The target, a flavodoxin-like domain-containing protein: MRTLVVYSSRTGNTKKVADVIYGVMPEGSIFAPIEDDPSFEDYDFVALGFWVDKGTPDKKAQEYMRKITGAKVGLFMTLGADPDSEHANDCMKRAEGLVRSDNDLIGHFISQGKVAPKLIKMFEKLPLDHPHALTPKRVAMHERASTHPDQEDLRNAGAAFKEMLAKM

The starting design, a 63-residue minibinder: SRAELEREIEEPVLEAHIAAYVRWKDPDASEEERARGQAEAARLTRLLNLFGGPFLNPYKYHE

Predicted structure:
Amino acid sequence: MRTLVVYSSRTGNTKKVADVIYGVMPEGSIFAPIEDDPSFEDYDFVALGFWVDKGTPDKKAQEYMRKITGAKVGLFMTLGADPDSEHANDCMKRAEGLVRSDNDLIGHFISQGKVAPKLIKMFEKLPLDHPHALTPKRVAMHERASTHPDQEDLRNAGAAFKEMLAKM
Amino acid sequence: SRAELEREIEEPVLEAHIAAYVRWKDPDASEEERARGQAEAARLTRLLNLFGGPFLNPYKYHE
């Protein structure tokens, strides 16, 4: 079995998840950033990772997802919301909708992401009416996210993708 | 990598936007200083939109 692990990551958090997933793939599997626009045609399984932008996969991921066809696909996603929240489920459903009609969707995994601590410190200066301002609600969200992806998230990502491989 | 380079370029632009936005909203600044801050914040928002999507999306930097 040949697999491709392709990921879109801006700050490295999605890449951390992708690294662990790659580690459980068969020997000879390929690991590529989505910017390399890797071919999907020669692989038995494509593990495709992205972060959420406005409730959907980021733009680079969407462009790649619209092209993929005839593949067995596993999705992994990072976002700021709780992975078991209704918002996270809605985002994943939208992502699955981009690939489901033309591919065999094997499964998915959701991990909570975070905003980099350096950026959070910069946002401290913003007046409370700014979209990125540290309102009490946003501070609580950043605190919940600050330890993610943690070792448990990473173990769960690896286990989820090992399970997908076993189903094939 | 391209992602690392984009971050190095984006962060100074983000710092400048924050400073402009703070100037815009500063009640102790002159009307002219606030207007300049507003115009600069708007200009820098357009630049920030070039880095990974709409800057004013509150989830932009969540990954």

The binder's first helix lies along the target's K118, M122, F123 and L126 and continues to the loop running from P127 to H132. The binder's tail touches that loop too, and reaches across to the target's R10, W51 and R138. Every structure and change in binding here comes from computation, and none has been measured. Each mutant is compared with the parent, the best design so far.

Q: What happens with L to N at position 14 and V to I at position 22?

A: The pair is predicted to diminish binding sharply, and the mutant has no reliable placement on the target. In the parent, L14 rests on the target's M122 and F123, while V22 only grazes K125 and P127. A polar amide on that greasy patch is the likelier culprit. The parent stays.

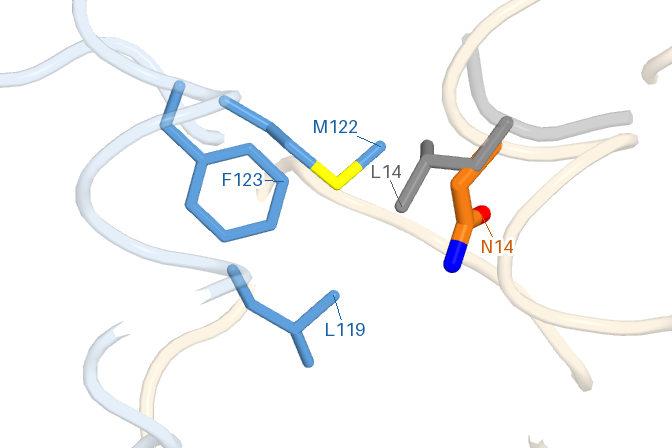
L to N at position 14, overlaid on the parent's pose near target L119, M122 and F123, with the old side chain gray, the new orange and the target blue. These views use one predicted model apiece and draw its polar contacts as dashes; only those that persist from model to model count as bonds in the text.

Q: How about R to Q at position 7 with E to T at position 63?

A: Predicted binding is essentially unchanged, so neither is kept. Both residues at position 7 just brush the target's R10 and T11. The shorter T63 loses the target's T14 and K114 but retains hydrogen bonds to S9, R10 and T11, which may suffice.

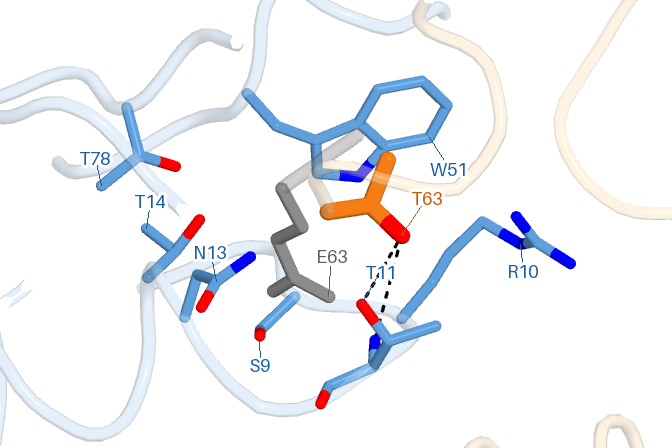
E to T at position 63, beside target S9, R10, T11 and W51.

Q: Take L to K at position 14, K to V at position 25 and F to V at position 51. What follows?

A: These swaps are expected to hurt badly, and no dependable complex emerges. They put a charge against the target's M122 and F123 and remove the binder's salt bridge to D129; either could be costly. The binder's F51 hardly meets the target.

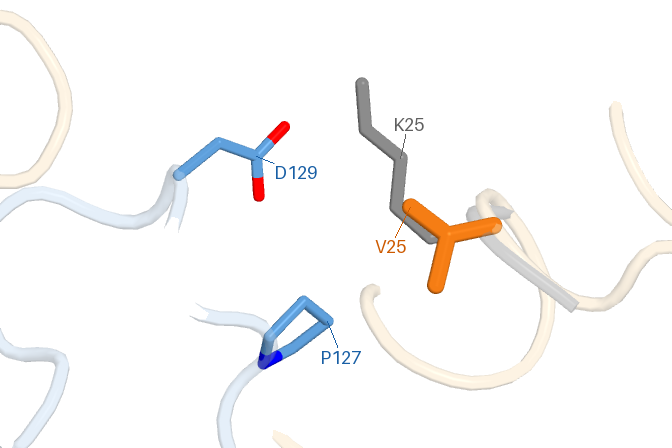
K to V at position 25, overlaid on the parent's pose near target P127 and D129.

Q: What about Y to H at position 21 and P to A at position 54?

A: A large loss of binding is predicted, with the pose left uncertain. The parent's Y21 lies against the target's P127 and H130 and hydrogen-bonds to D129, a reach histidine may lack. The binder also gives up the proline that touches target K54.

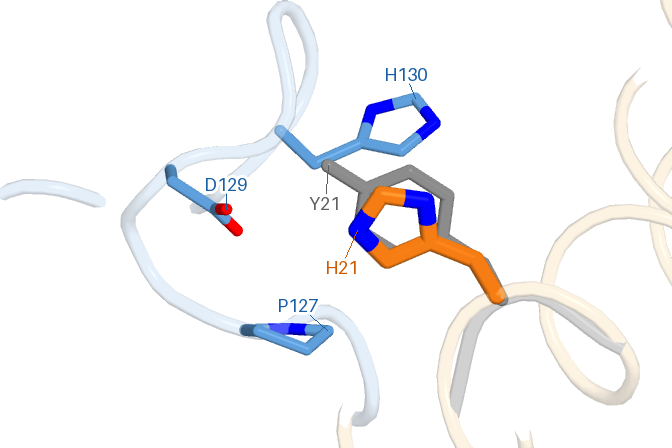
Y to H at position 21, overlaid on the parent's pose near target P127, D129 and H130.

Q: And H to Y at position 62, alone?

A: This swap is predicted to boost binding. The tail residue loses a hydrogen bond to the target's R138 but keeps G80, V115 and M141 and adds K114 and H142. The larger ring's extra coverage seems to outweigh the lost bond. This mutant becomes the parent.

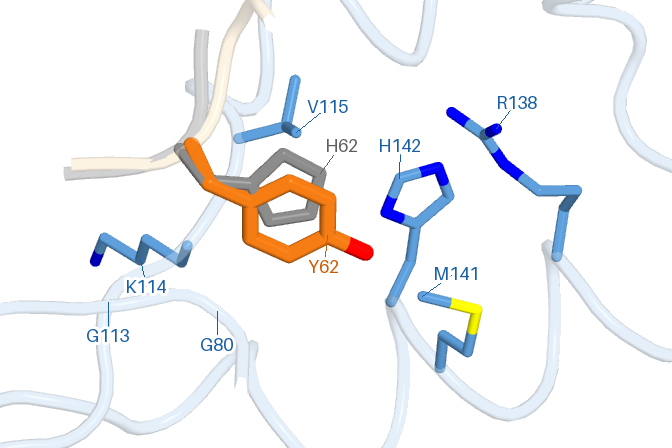
H to Y at position 62, among target G80, K114, V115, R138, M141 and H142.

Q: What comes of E to F at position 11 and E to N at position 63?

A: Together they are expected to hurt, and are dropped. The binder's F11 trades a salt bridge with target K118 for packing on K118 and L119. At the tail's tip, N63 touches only the target's W51, forfeiting the hydrogen bonds around S9 to T14, a plausible source of the loss.

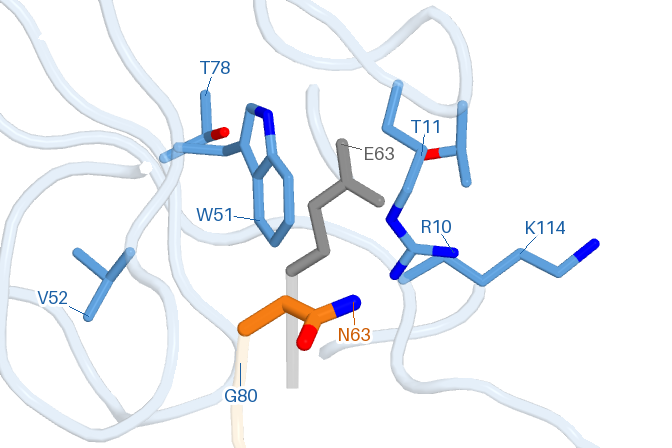
E to N at position 63, near target R10, T11 and W51.

Q: Consider R to K at position 7, L to Y at position 56 and Y to F at position 59. How do they fare?

A: They are predicted to diminish binding greatly, leaving no credible pose. In the parent these positions touch the target's R10 and T11, P131, and M141, respectively. Those contacts do not explain so large a drop.

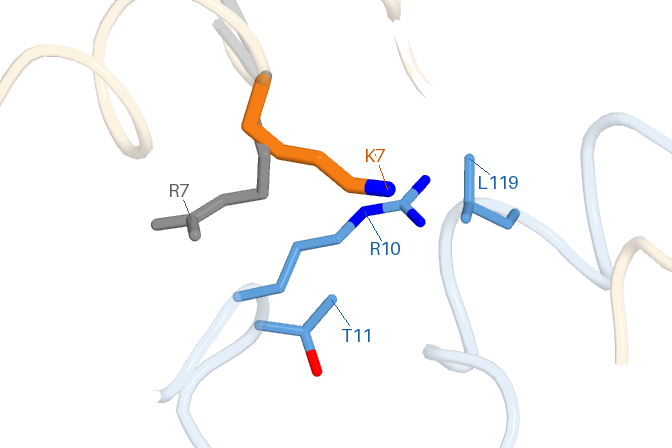
R to K at position 7, overlaid on the parent's pose near target R10 and T11.

Q: What do L to N at position 56 and K to Y at position 60 do?

A: The two are expected to help, and both carry forward. The binder's N56 still touches target P131, while position 60 exchanges a backbone hydrogen bond with target R10 for a ring against K54. Binder E4 and R7 also gain salt bridges to target K60 and D53. Some other packing is lost, so the benefit may reflect a broader resettling.

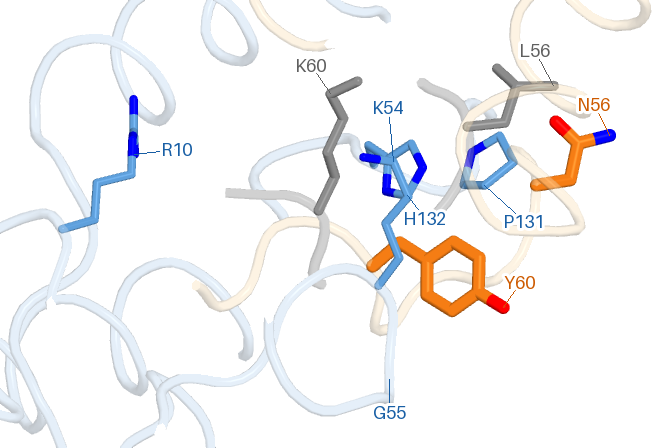
K to Y at position 60 and L to N at position 56, near target R10, K54 and P131.

Q: Suppose we make E to K at position 4, Y to H at position 21 and Y to K at position 61?

A: Predicted binding falls steeply, and the binder's placement is unresolved. Its E4 salt bridge to target K60 could turn into repulsion, and Y21 is again shortened. Lysine also seems a poor substitute for the ring that covers the target's L119, F123 and H132.

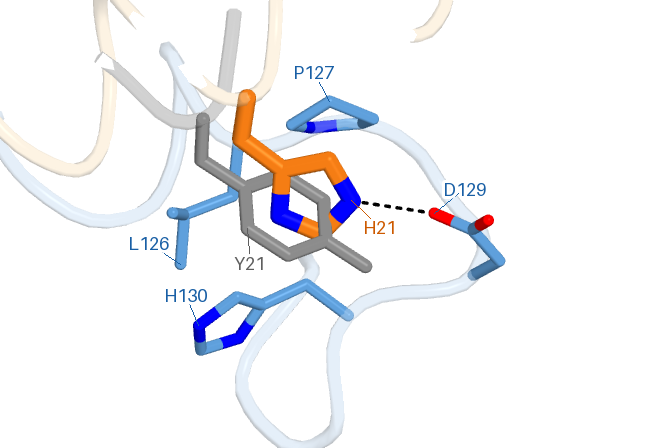
Y to H at position 21, near target P127, D129 and H130.

Q: What is the effect of P to A at position 12 and E to H at position 63?

A: This combination is predicted to boost binding and becomes the parent. The binder's E63, by now touching only target W51, gives way to a histidine that adds hydrogen bonds to the backbone of V52 and G80. Position 12 makes no lasting contact, though alanine may steady the helix.

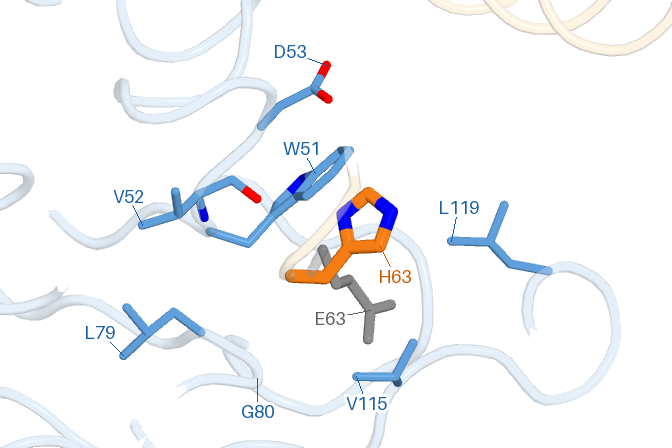
E to H at position 63, near target W51, V52 and G80.

Q: How do N to F at position 56 and Y to L at position 59 compare?

A: They are expected to hurt, so the parent stands. The binder's F56 adds target H130 to its P131 contact, but L59 nearly lets go of H87. Binder Y61 also leaves the target's L119 and F123, perhaps the greater cost.

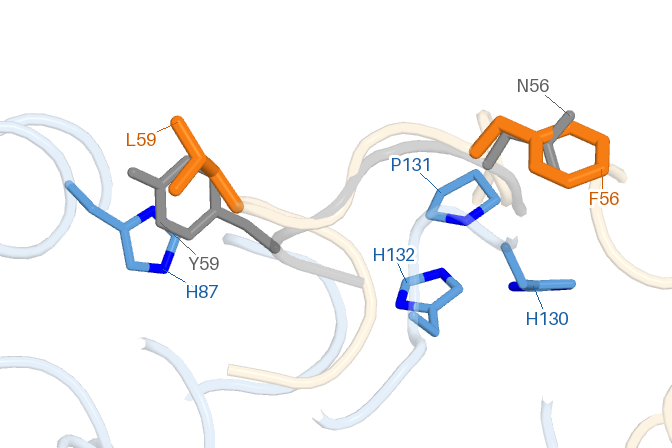
Y to L at position 59 and N to F at position 56, near target H87, H130 and P131.

Q: What about R to F at position 7, F to D at position 51 and Y to L at position 59?

A: The trio is predicted to diminish binding severely. The binder's D51 meets target K59, and L59 trades H87 for a backbone hydrogen bond with H132. However, F7 cannot pair with target D53, and binder E4 and E6 lose their salt bridges too, which probably loosens this end of the helix.

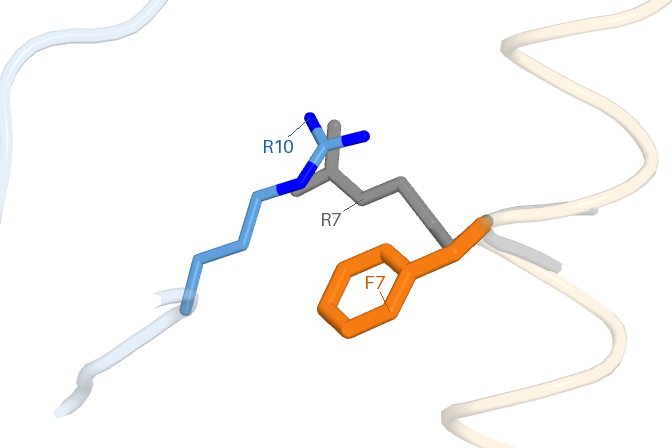
R to F at position 7 by target R10, with the old binder laid onto the new pose.

Q: Where do E to Y at position 11, L to F at position 14 and P to D at position 54 lead?

A: These are expected to help, and all three enter the parent. The binder's Y11 gives up salt bridges to target R10 and K118 to lie across K118, L119 and M122. Its F14 keeps the target's M122 and F123 and adds L126. Position 54 has no stable contact either way. Fuller coverage of the hydrophobic patch is a likely reason, though no swap is isolated.

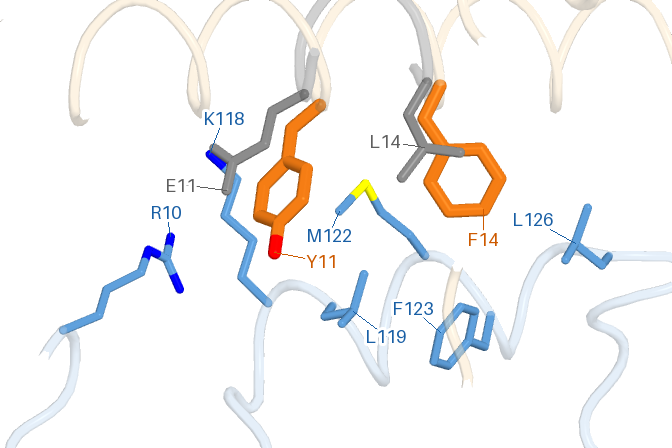
L to F at position 14 and E to Y at position 11, against target K118, L119, M122, F123 and L126.

Q: And E to I at position 15, by itself?

A: This swap is expected to hurt considerably and is discarded. The binder's E15 both leans on target M122 and forms a salt bridge with K125. Isoleucine loses the bridge and only skims M122, suggesting that this edge of the patch needs length and negative charge.

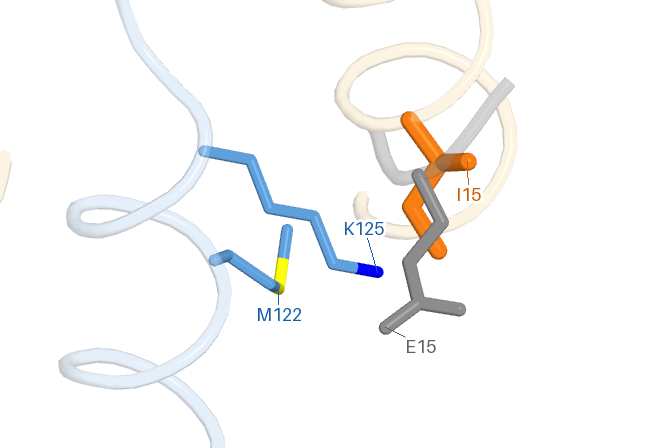
E to I at position 15, beside target M122 and K125.

Q: What happens with Y to E at position 60 and H to Y at position 63?

A: The pair is predicted to diminish binding. The binder's E60 leaves target K54 for a salt bridge with R94, while Y63 loses the backbone hydrogen bond to A81 and the contact with L119 that histidine has in this parent. Other tail contacts also slip, apparently more than one bridge can repay.

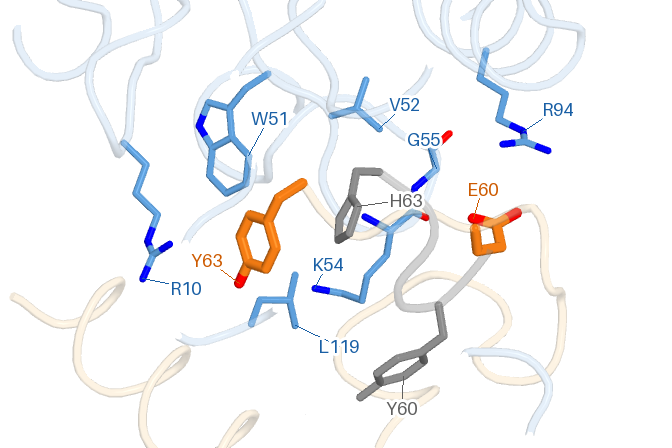
H to Y at position 63 and Y to E at position 60, near target K54, R94 and L119.

Q: How about R to L at position 7 and Y to M at position 61?

A: These are expected to hurt. The binder's L7 escapes the like charges of target R10 and K54 but sacrifices the bridge to D53. Its M61 holds the target's L119 and F123 but not H132, and neighboring Y62 loses H87. Either swap could be responsible.

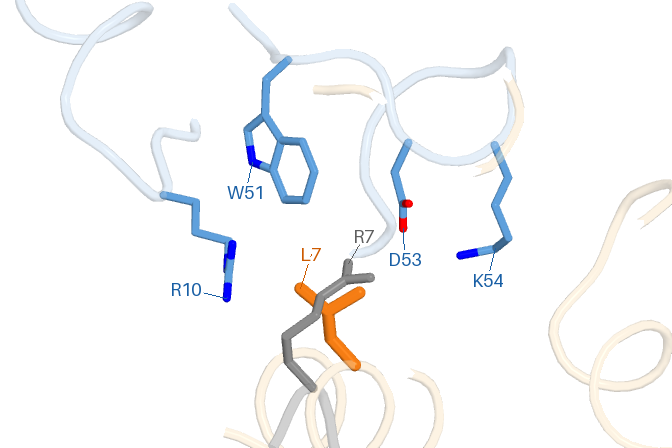
R to L at position 7, near target R10, D53 and K54.

Q: What follows from R to Y at position 7, F to Q at position 14 and Y to N at position 21?

A: A steep decline in binding is predicted, without a trustworthy pose. The binder loses its charge partner for target D53, and amides replace the rings on M122 and F123 and on P127 and H130. Plausibly, too little remains to anchor the helix.

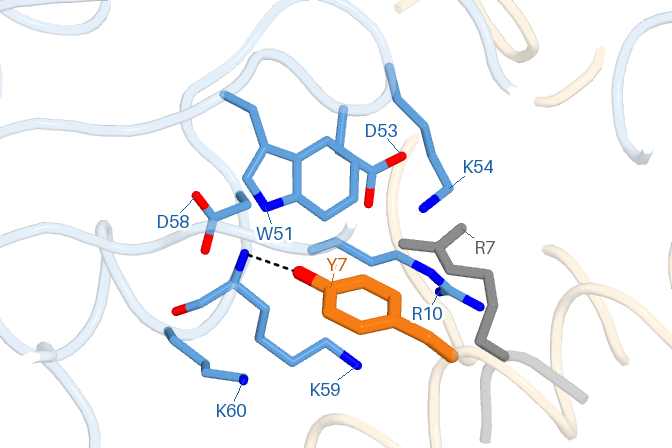
R to Y at position 7, near target R10, D53 and K54.

Q: What do Y to R at position 21 and Y to F at position 60 bring?

A: They are predicted to diminish binding greatly. The binder's R21 forms a salt bridge with target D129 and still touches P127 and H130, while F60 adds G55 and R94 to its K54 contact. These contacts alone do not explain the drop, though binder H17, N56 and Y61 lose packing elsewhere.

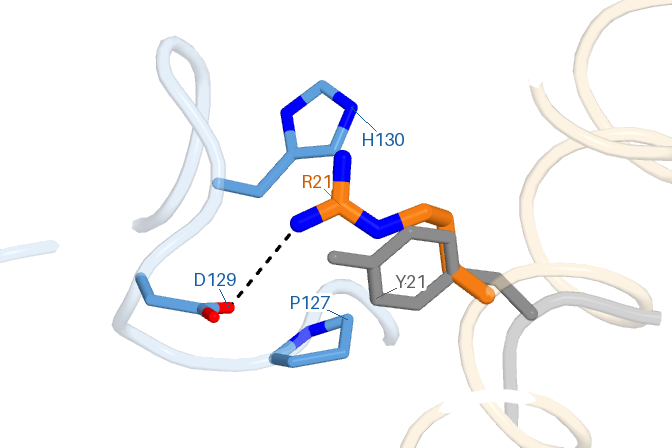
Y to R at position 21, beside target P127, D129 and H130.

The best design overall is the mutant that brings in Y11, F14 and D54, and it also inherits A12, N56, Y60, Y62 and H63. It is predicted to bind far better than the start, with a confidently modelled interface.

Its sequence: SRAELEREIEYAVFEAHIAAYVRWKDPDASEEERARGQAEAARLTRLLNLFGGDFNNPYYYYH

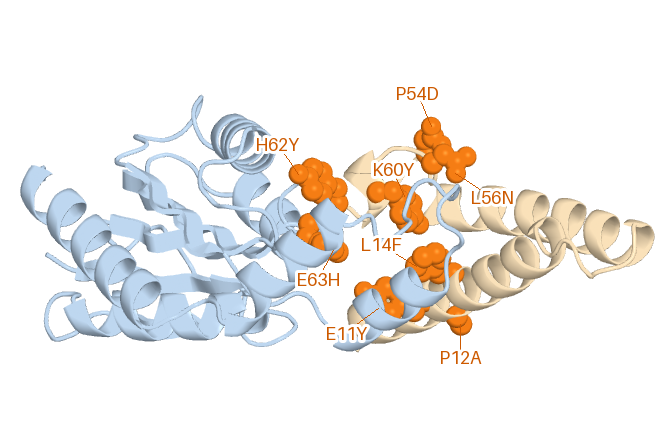
The whole final complex, with the target pale blue, the binder pale orange and side chains that differ from the start as orange spheres.

For this target, the predictions favor a helix that covers L119, M122, F123 and L126 with large aromatic or hydrophobic side chains, here the binder's Y11, F14 and I18. Around that patch, they favor binder E15 paired with target K125, Y21 and K25 facing D129, and R7 near D53. In the tail, they favor rings: binder F55 and Y61 at the target's H132, Y60 on K54, and Y62 on H87 and M141, followed by H63, whose backbone bonds to A81.

They argue against polar or charged residues at binder position 14, isoleucine at 15, and replacing the tyrosine at 21, 59 or 61. Only the swaps at positions 15 and 62 are tested alone, so the other preferences are inferred from contacts and combined changes.